The target is a C-type lysozyme inhibitor domain-containing protein from Pseudoalteromonas.

Target sequence: MRTQLLRAAIGVCMAGSAFAAQATIFTCSGVVTKVASHNGNFEVRYNSERFGAQMEPVIIYDTHTYLLGPVLKAIEAGQTSGTIYNLVIENRDGSDTRCYDGESENALIGISKKY

Starting nanobody, numbered sequentially along the chain: EVQLVESGGGLVQPGGSLRLSCAASGRTSSIYAMAWFRQAPGQEREFVAGIIISPGLTLYADSVRGRFTNSRDNSKNTLYLQMNSLRAEDTAVYYCAAIVVPDNRSVNNPDDYDYWGQGTLVTVSS

In silico complex, binder last:
């Protein structure tokens, strides 16, 4: 209901700007724990540094399968030393939940070790 | 603490080109991302172009894609914005900004940036 009410209010103001919806690109830090194939994509799971909890998975789509190698290295580093990584995430559905425990469509577009 | 100093702004005719520079100093090894934002009179600041330094990911607003190119010096302390095919709507004050604390930060939201330059004015007018 929150999402529906917000969309209704914005929809009245945004009739012309619905075509200008822009992806939100943000970074979440955590320990990468798993990757698994699902329906032709790969789901990446991580434990958030911010919340100390497992987050909803981020998705490697078929255009970004080059991220699998780096993700596997991050999982190994997480298991051996708890190494924290920065995950660069693109959300395309207009939700601004960022690194919170949300149900947003989130694509992984980058990953690197946090110092 | 990071200091950012922009340069390269000026007056240019439509269709012209300009190159902006952003020199970073201070604790530059702690910089996670750098970006260009711009603000026209009466408008909110808007994202123009950015780079997440590791893994070297460059990002562009749709309004500038194909016309503007973001790049860094090999020394990695200077960010450039090459602006080609300039239009009147590109007139704005251009700001360089940096993120040091990356978690839960949106790279295209100006409110999430830790450090800002003072800005450089670009005027596109005949």
């Amino acid at each position: 209901m929150r999402t529906q009410l917000l969309r209704a209010a914005i929809g009245v103001c945004m009739a012309g700007s619905a075509f200008a919806a822009q992806a939100t690109i943000f970074t979440c830090s955590g320990v990468v724990t798993k990757v698994a194939s699902h329906n032709g994509n790969f789901e990446v799971r991580y434990n958030s540094e911010r919340f100390g909890a497992q987050m909803e998975p981020v998705i490697i789509y078929d255009t970004h399968t080059y991220l699998l190698g780096p993700v596997l290295k991050a999982i190994e580093a997480g298991q051996t030393s708890g190494t924290i990584y920065n995950l660069v995430i693109e959300n395309r559905d207009g939700s601004d939940t960022r690194c919170y425990d949300g149900e947003s469509e989130n694509a992984l577009i980058g990953i690197s070790k946090k110092y | 603490e990071v200091q950012l100093v922009e340069s390269g702004g000026g007056l240019v005719q439509p269709g012209g080109s300009l190159r902006l520079s952003c020199a970073a100093s201070g604790r530059t090894s702690s910089i996670y991302a750098m970006a260009w934002f711009r603000q026209a009179p009466g408008q909110e600041r808007e994202f123009v172009a950015g780079i997440i330094i590791s893994p070297g990911l460059t990002l562009y607003a749709d309004s500038v894609r194909g016309r503007f190119t973001n790049s860094r010096d090999n020394s990695k302390n200077t960010l450039y914005l090459q602006m080609n095919s300039l239009r009147a709507e590109d007139t704005a004050v251009y700001y360089c900004a940096a993120i040091v604390v990356p978690d839960n930060r949106s790279v295209n939201n100006p409110d999430d940036y830790d450090y800002w330059g003072q800005g450089t004015l670009v005027t596109v007018s005949s």

Every structure and binding outcome described here was computed, not measured.

## Candidate 1: L59→G and P102→G

With L59→G in CDR2 and P102→G in CDR3, the nanobody was a poorer predicted binder than the starting design. L59 had packed against the target's I25, and P102 against its T27. The candidate could not be placed on the target with confidence. Glycine removes packing surface and loosens the backbone, and either effect could have hurt at either site.

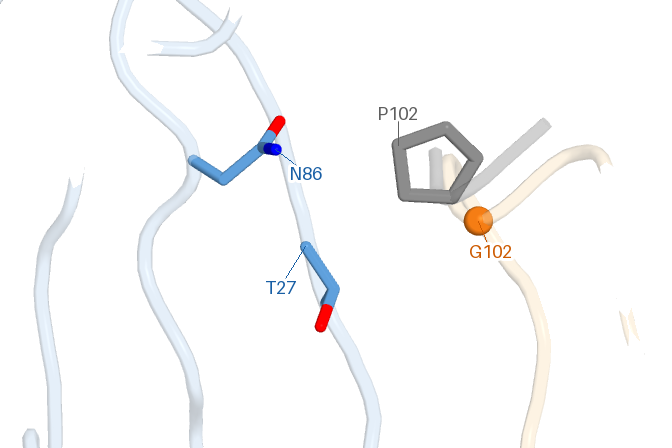
P102→G near target T27 and N86, with the old side chain gray, the new one orange and target residues blue. Here and below, any dashes link polar atoms that lie close in one sampled model; the text goes by what most predictions agree on, which may be fewer bonds.

## Candidate 2: P55→E and N104→R

Combining P55→E in CDR2 with N104→R in CDR3 lowered predicted affinity. P55 had only grazed target residues G110 to S112. N104 had been closely engaged, hydrogen bonding to the target's T27, R98 and C99 and packing against its R50. No reliable pose emerged. Another arginine might be unwelcome beside R50 and R98, though losing the proline could also have mattered.

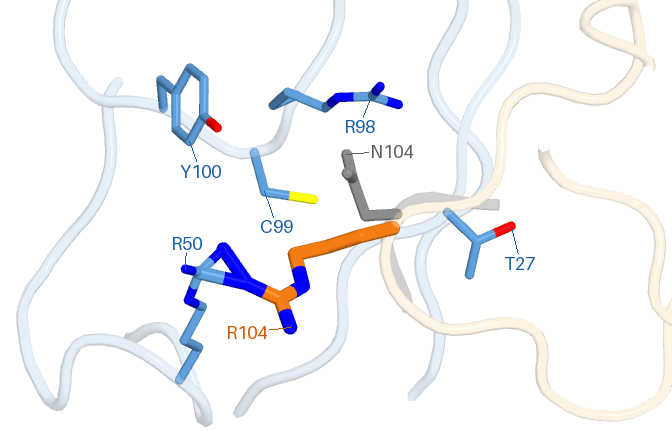
N104→R among target T27, R50, R98, C99 and Y100.

## Candidate 3: S106→K

Computed binding went down with S106→K in CDR3. The serine had hydrogen bonded to the backbone of target I25. The lysine's contacts are unknown because the modelled complex was too uncertain, so the cause remains open. The starting design was still the running best.

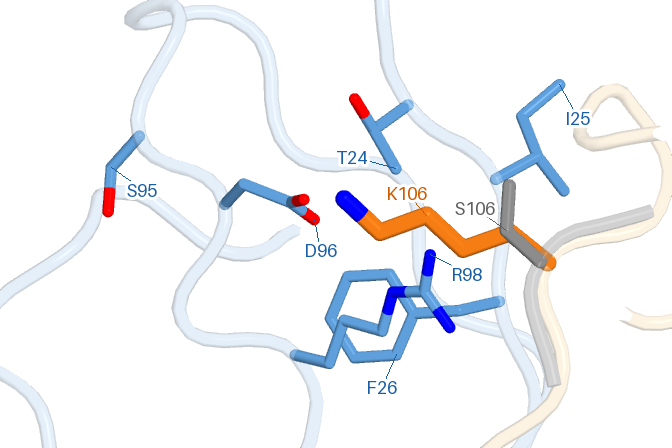
S106→K laid onto the earlier design's pose, near target I25, F26, D96 and R98.

## Candidate 4: S54→D

The CDR2 substitution S54→D came out far ahead in the prediction and became the running best. Aspartate kept the backbone hydrogen bond to target S112 and added packing against that residue. The nanobody also shifted on the target. One added contact hardly explains so large a gain, so the new placement may have contributed.

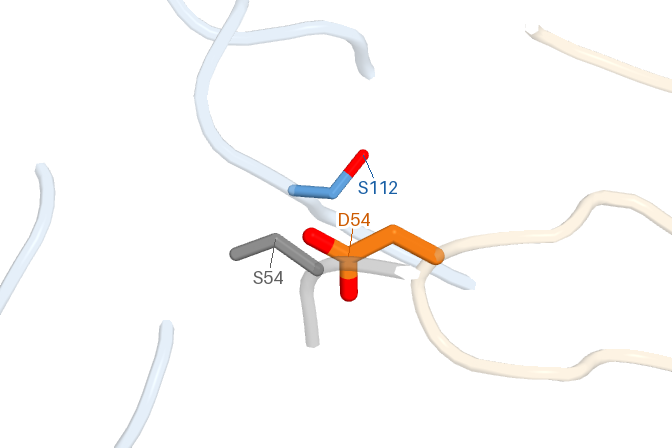
S54→D beside target S112.

## Candidate 5: R105→I and D111→F

Together, R105→I and D111→F in CDR3 were predicted to destabilize the complex. Isoleucine kept the backbone-to-backbone hydrogen bond with target T27 and packed against it, while position 111 had no lasting contact before or after. The pose moved: binder N104 gained a hydrogen bond to target Y100 and V107 packed on target I25, but P102 left T27. These contacts do not clearly explain the decline.

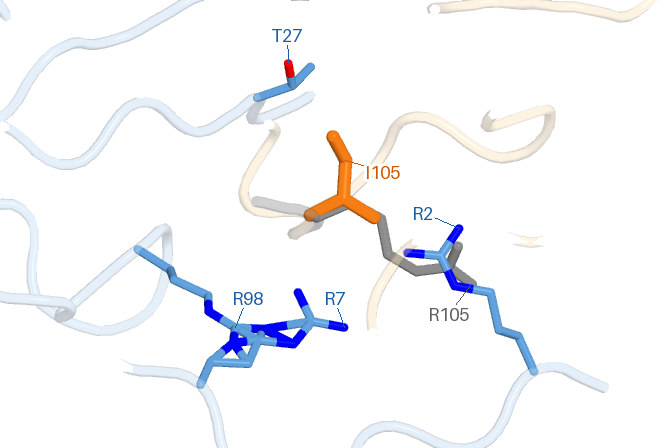
R105→I with target R2, R7, T27 and R98.

## Candidate 6: N104→M and R105→M

The adjacent substitutions N104→M and R105→M came out behind in the prediction. Both positions kept their backbone bonds to target T27 as the binder shifted. M104 found new packing on the target's F51 and Y100, but lost packing on R98 and the hydrogen bond to the C99 backbone. Methionine cannot supply asparagine's side-chain bond, which may have cost more than the hydrophobic contacts returned, although R105→M could share the blame.

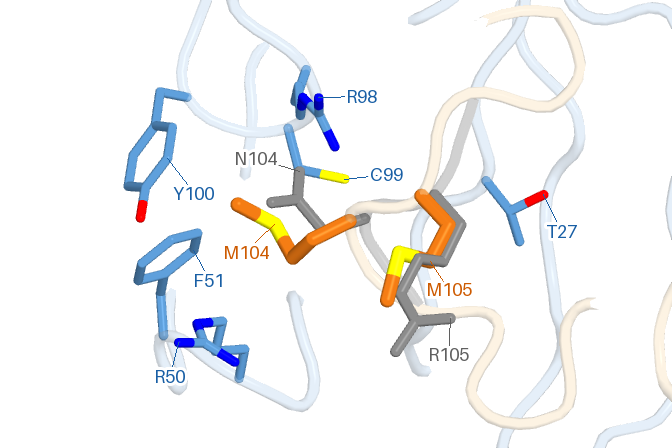
N104→M and R105→M near target T27, R50, F51, R98, C99 and Y100.

## Candidate 7: L57→Y and N108→R

Predicted affinity was much lower with L57→Y in CDR2 and N108→R in CDR3. L57 had rested on the target's hydrophobic V88 and I109, and N108 had hydrogen bonded to the backbone of target A23. The prediction settled on no trustworthy arrangement. Both replacements are bulkier, and either might have been hard to accommodate.

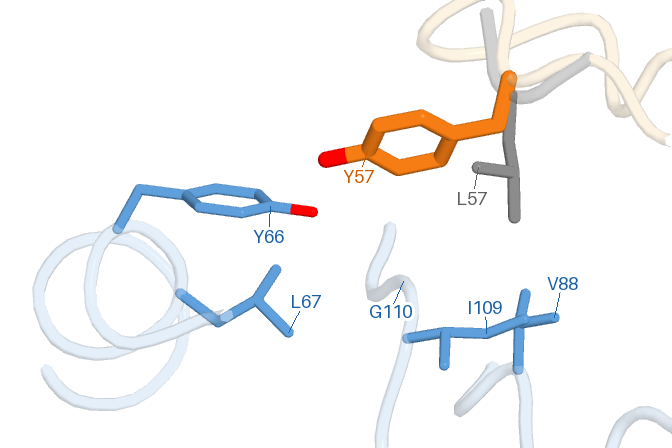
L57→Y laid onto the earlier design's pose, near target Y66, L67, V88 and I109.

## Candidate 8: V107→L and N108→Q

V107→L and N108→Q in CDR3 gave a better predicted binder, the new running best. Leucine preserved the backbone pairing with target I25. In a shifted pose, glutamine hydrogen bonded to the I25 backbone and packed on that residue, whereas asparagine had bonded to A23. The same amide on a longer arm may have reached this target strand more comfortably, but the two substitutions were not tested separately.

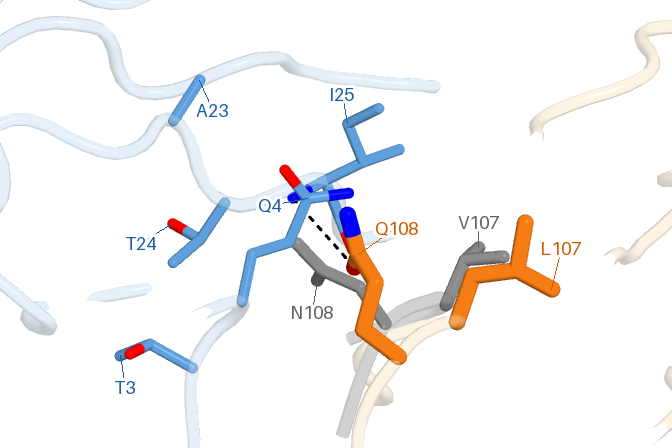
V107→L and N108→Q along target A23, T24 and I25.

## Candidate 9: D54→S and S106→N

Computed binding was essentially unchanged by D54→S and S106→N, so the running best stayed. The restored serine kept the backbone bond to target S112 but lost the packing. N106 gave up the bond to target I25, bonding instead to D96 and packing on F26 and D96. Since aspartate at 54 had earlier been strongly favored, N106 may have offset its removal, or the aspartate may have mattered less by now.

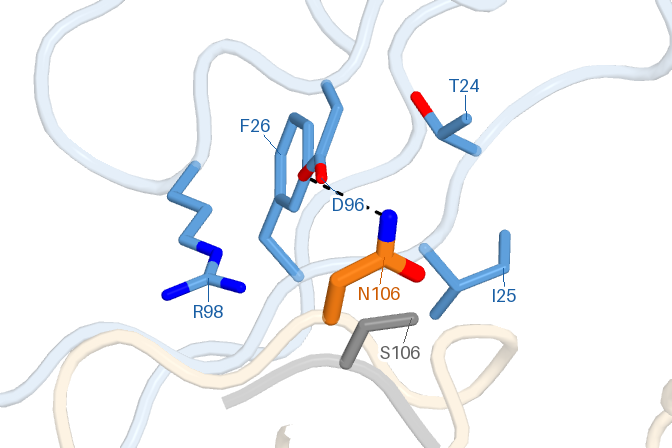
S106→N near target I25, F26, D96 and R98.

## Candidate 10: T58→I and L59→Y

The CDR2 pair T58→I and L59→Y was predicted to stabilize the complex and was carried forward. Neither residue at 58 held a contact, and tyrosine packed on target I25 as leucine had. Elsewhere, the binder's framework residue D62 gained packing and a backbone hydrogen bond with target Q22. Binder P102 moved from target T27 to N86, and S106 lost its bond to I25. The benefit may therefore have come indirectly, through the framework contact.

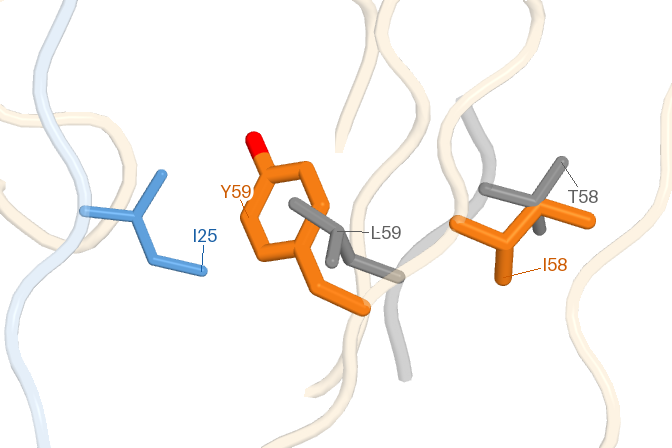
T58→I and L59→Y with target I25.

## Candidate 11: L57→K and N109→V

Computed binding fell sharply with L57→K and the CDR3 substitution N109→V. Leucine had packed on target V88 and I109, whereas lysine only brushed I109. Binder position 109 made marginal contact before and after. Putting a charge against a hydrophobic patch is the likelier cause, although it was not isolated.

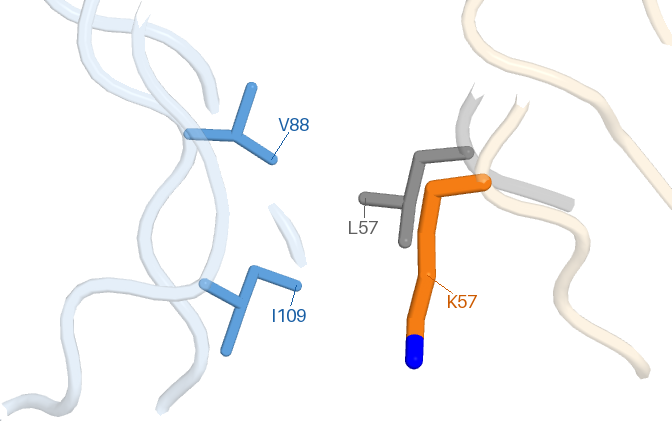
L57→K beside target V88 and I109.

## Candidate 12: P55→R

On its own, P55→R made a much poorer predicted binder. Both residues only skimmed target I111, but neighboring D54 lost its backbone bond to target S112, while binder L107 gained packing on T27. Proline restricts the backbone, so it probably held CDR2 in a shape that let D54 bond. A residue can matter even when it hardly touches the target.

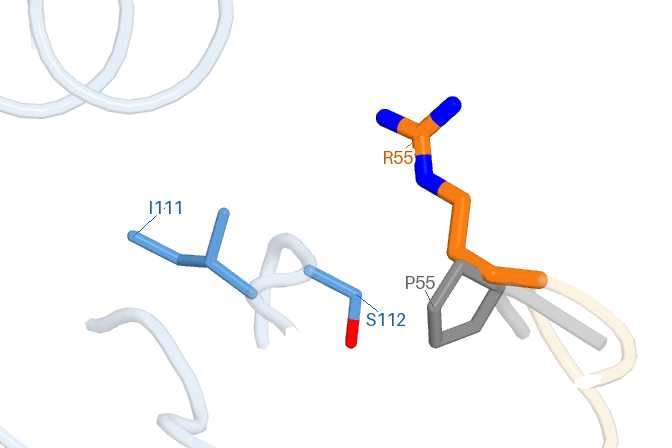
P55→R near target I111 and S112.

## Candidate 13: Y32→S and R105→Q

Y32→S in CDR1 with R105→Q came out far behind in the prediction. Y32 had hydrogen bonded to target T27 and packed on T27 and N86, and R105 had paired with the T27 backbone. The new pose was too doubtful to interpret. Serine lacks tyrosine's reach and surface, a plausible cost, but the change at 105 may also have contributed.

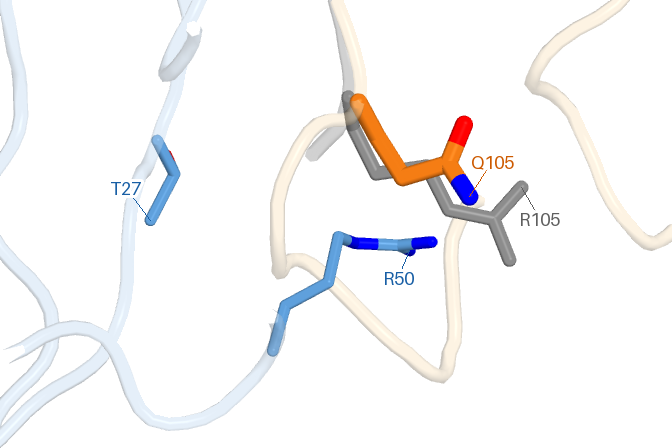
R105→Q near target T27 and R50.

## Candidate 14: P102→F and S106→R

Predicted affinity was much higher with P102→F and S106→R, and this candidate became the running best. Proline had packed only on target N86, while phenylalanine covered T27, C28, N86 and L87 and made a backbone hydrogen bond to T27. Serine had packed on target R98, while arginine lay along D96, T97 and R98 and formed a salt bridge with D96, despite R98's nearby positive charge.

Binder N104 and R105 added bonds to T27, though Y32 lost its packing. The broad ring and the salt bridge are both plausible contributors. Lysine at 106 had fared poorly in the starting design, so positive charge alone is unlikely to be the explanation.

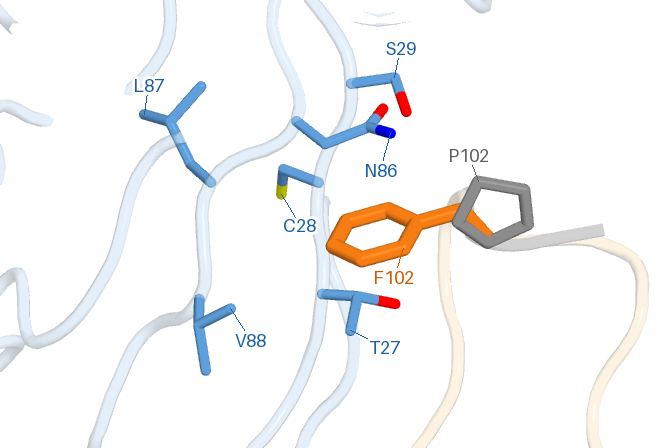
P102→F against target T27, C28, N86 and L87.

## Candidate 15: P55→I and R105→G

P55→I with R105→G was predicted to destabilize the complex greatly. Proline had by now packed on target G110, I111 and S112, but isoleucine reached only G110. Glycine lost the backbone bonds to target T27 that arginine had made. Binder L57, F102 and D103 each lost a contact too, suggesting that both loops had become less well seated.

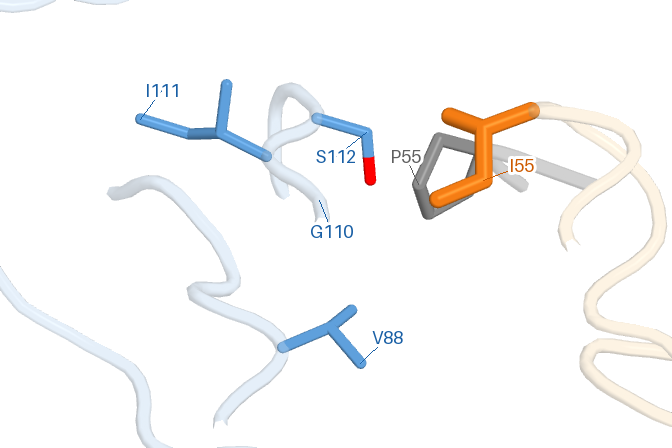
P55→I near target V88, G110, I111 and S112.

## What the predictions favor

The best design overall was candidate 14, a far better predicted binder than the start, with a confidently modelled interface. It carried S54→D, T58→I, L59→Y, P102→F, S106→R, V107→L and N108→Q.

Final sequence: EVQLVESGGGLVQPGGSLRLSCAASGRTSSIYAMAWFRQAPGQEREFVAGIIIDPGLIYYADSVRGRFTNSRDNSKNTLYLQMNSLRAEDTAVYYCAAIVVFDNRRLQNPDDYDYWGQGTLVTVSS

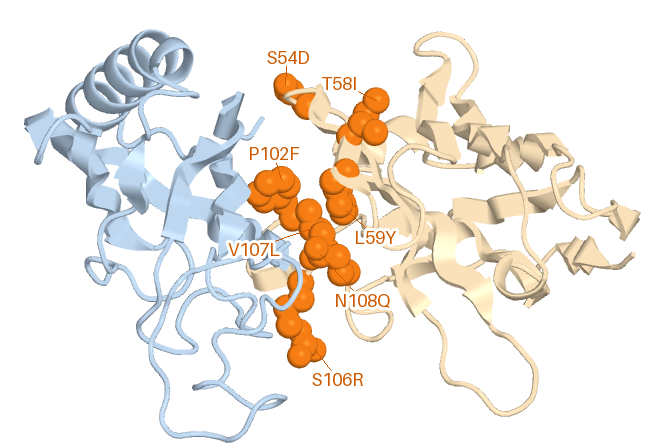
The final complex, with the target pale blue, the binder pale orange and side chains that differ from the start as orange spheres.

The predictions favor a CDR3 that pairs with the target's strand, through the backbone of binder 104 and 105 at T27 and of 107 at I25. Around this they favor an aromatic ring at 102 and amides at 104 and 108 that bond to the target's backbone. Complementary charges complete the loop, with binder R106 meeting target D96 and binder D112 meeting target R98.

In CDR2, they favor aspartate at 54 beside target S112, proline at 55, aliphatic side chains at 52 and 57 on the target's V88 and I109 patch, and tyrosine at 59 on I25.

The clearest thing to avoid is replacing P55. Every candidate that changed L57, N104 or R105, or introduced glycine, also had lower predicted affinity, though always alongside a second substitution, so those warnings are less certain.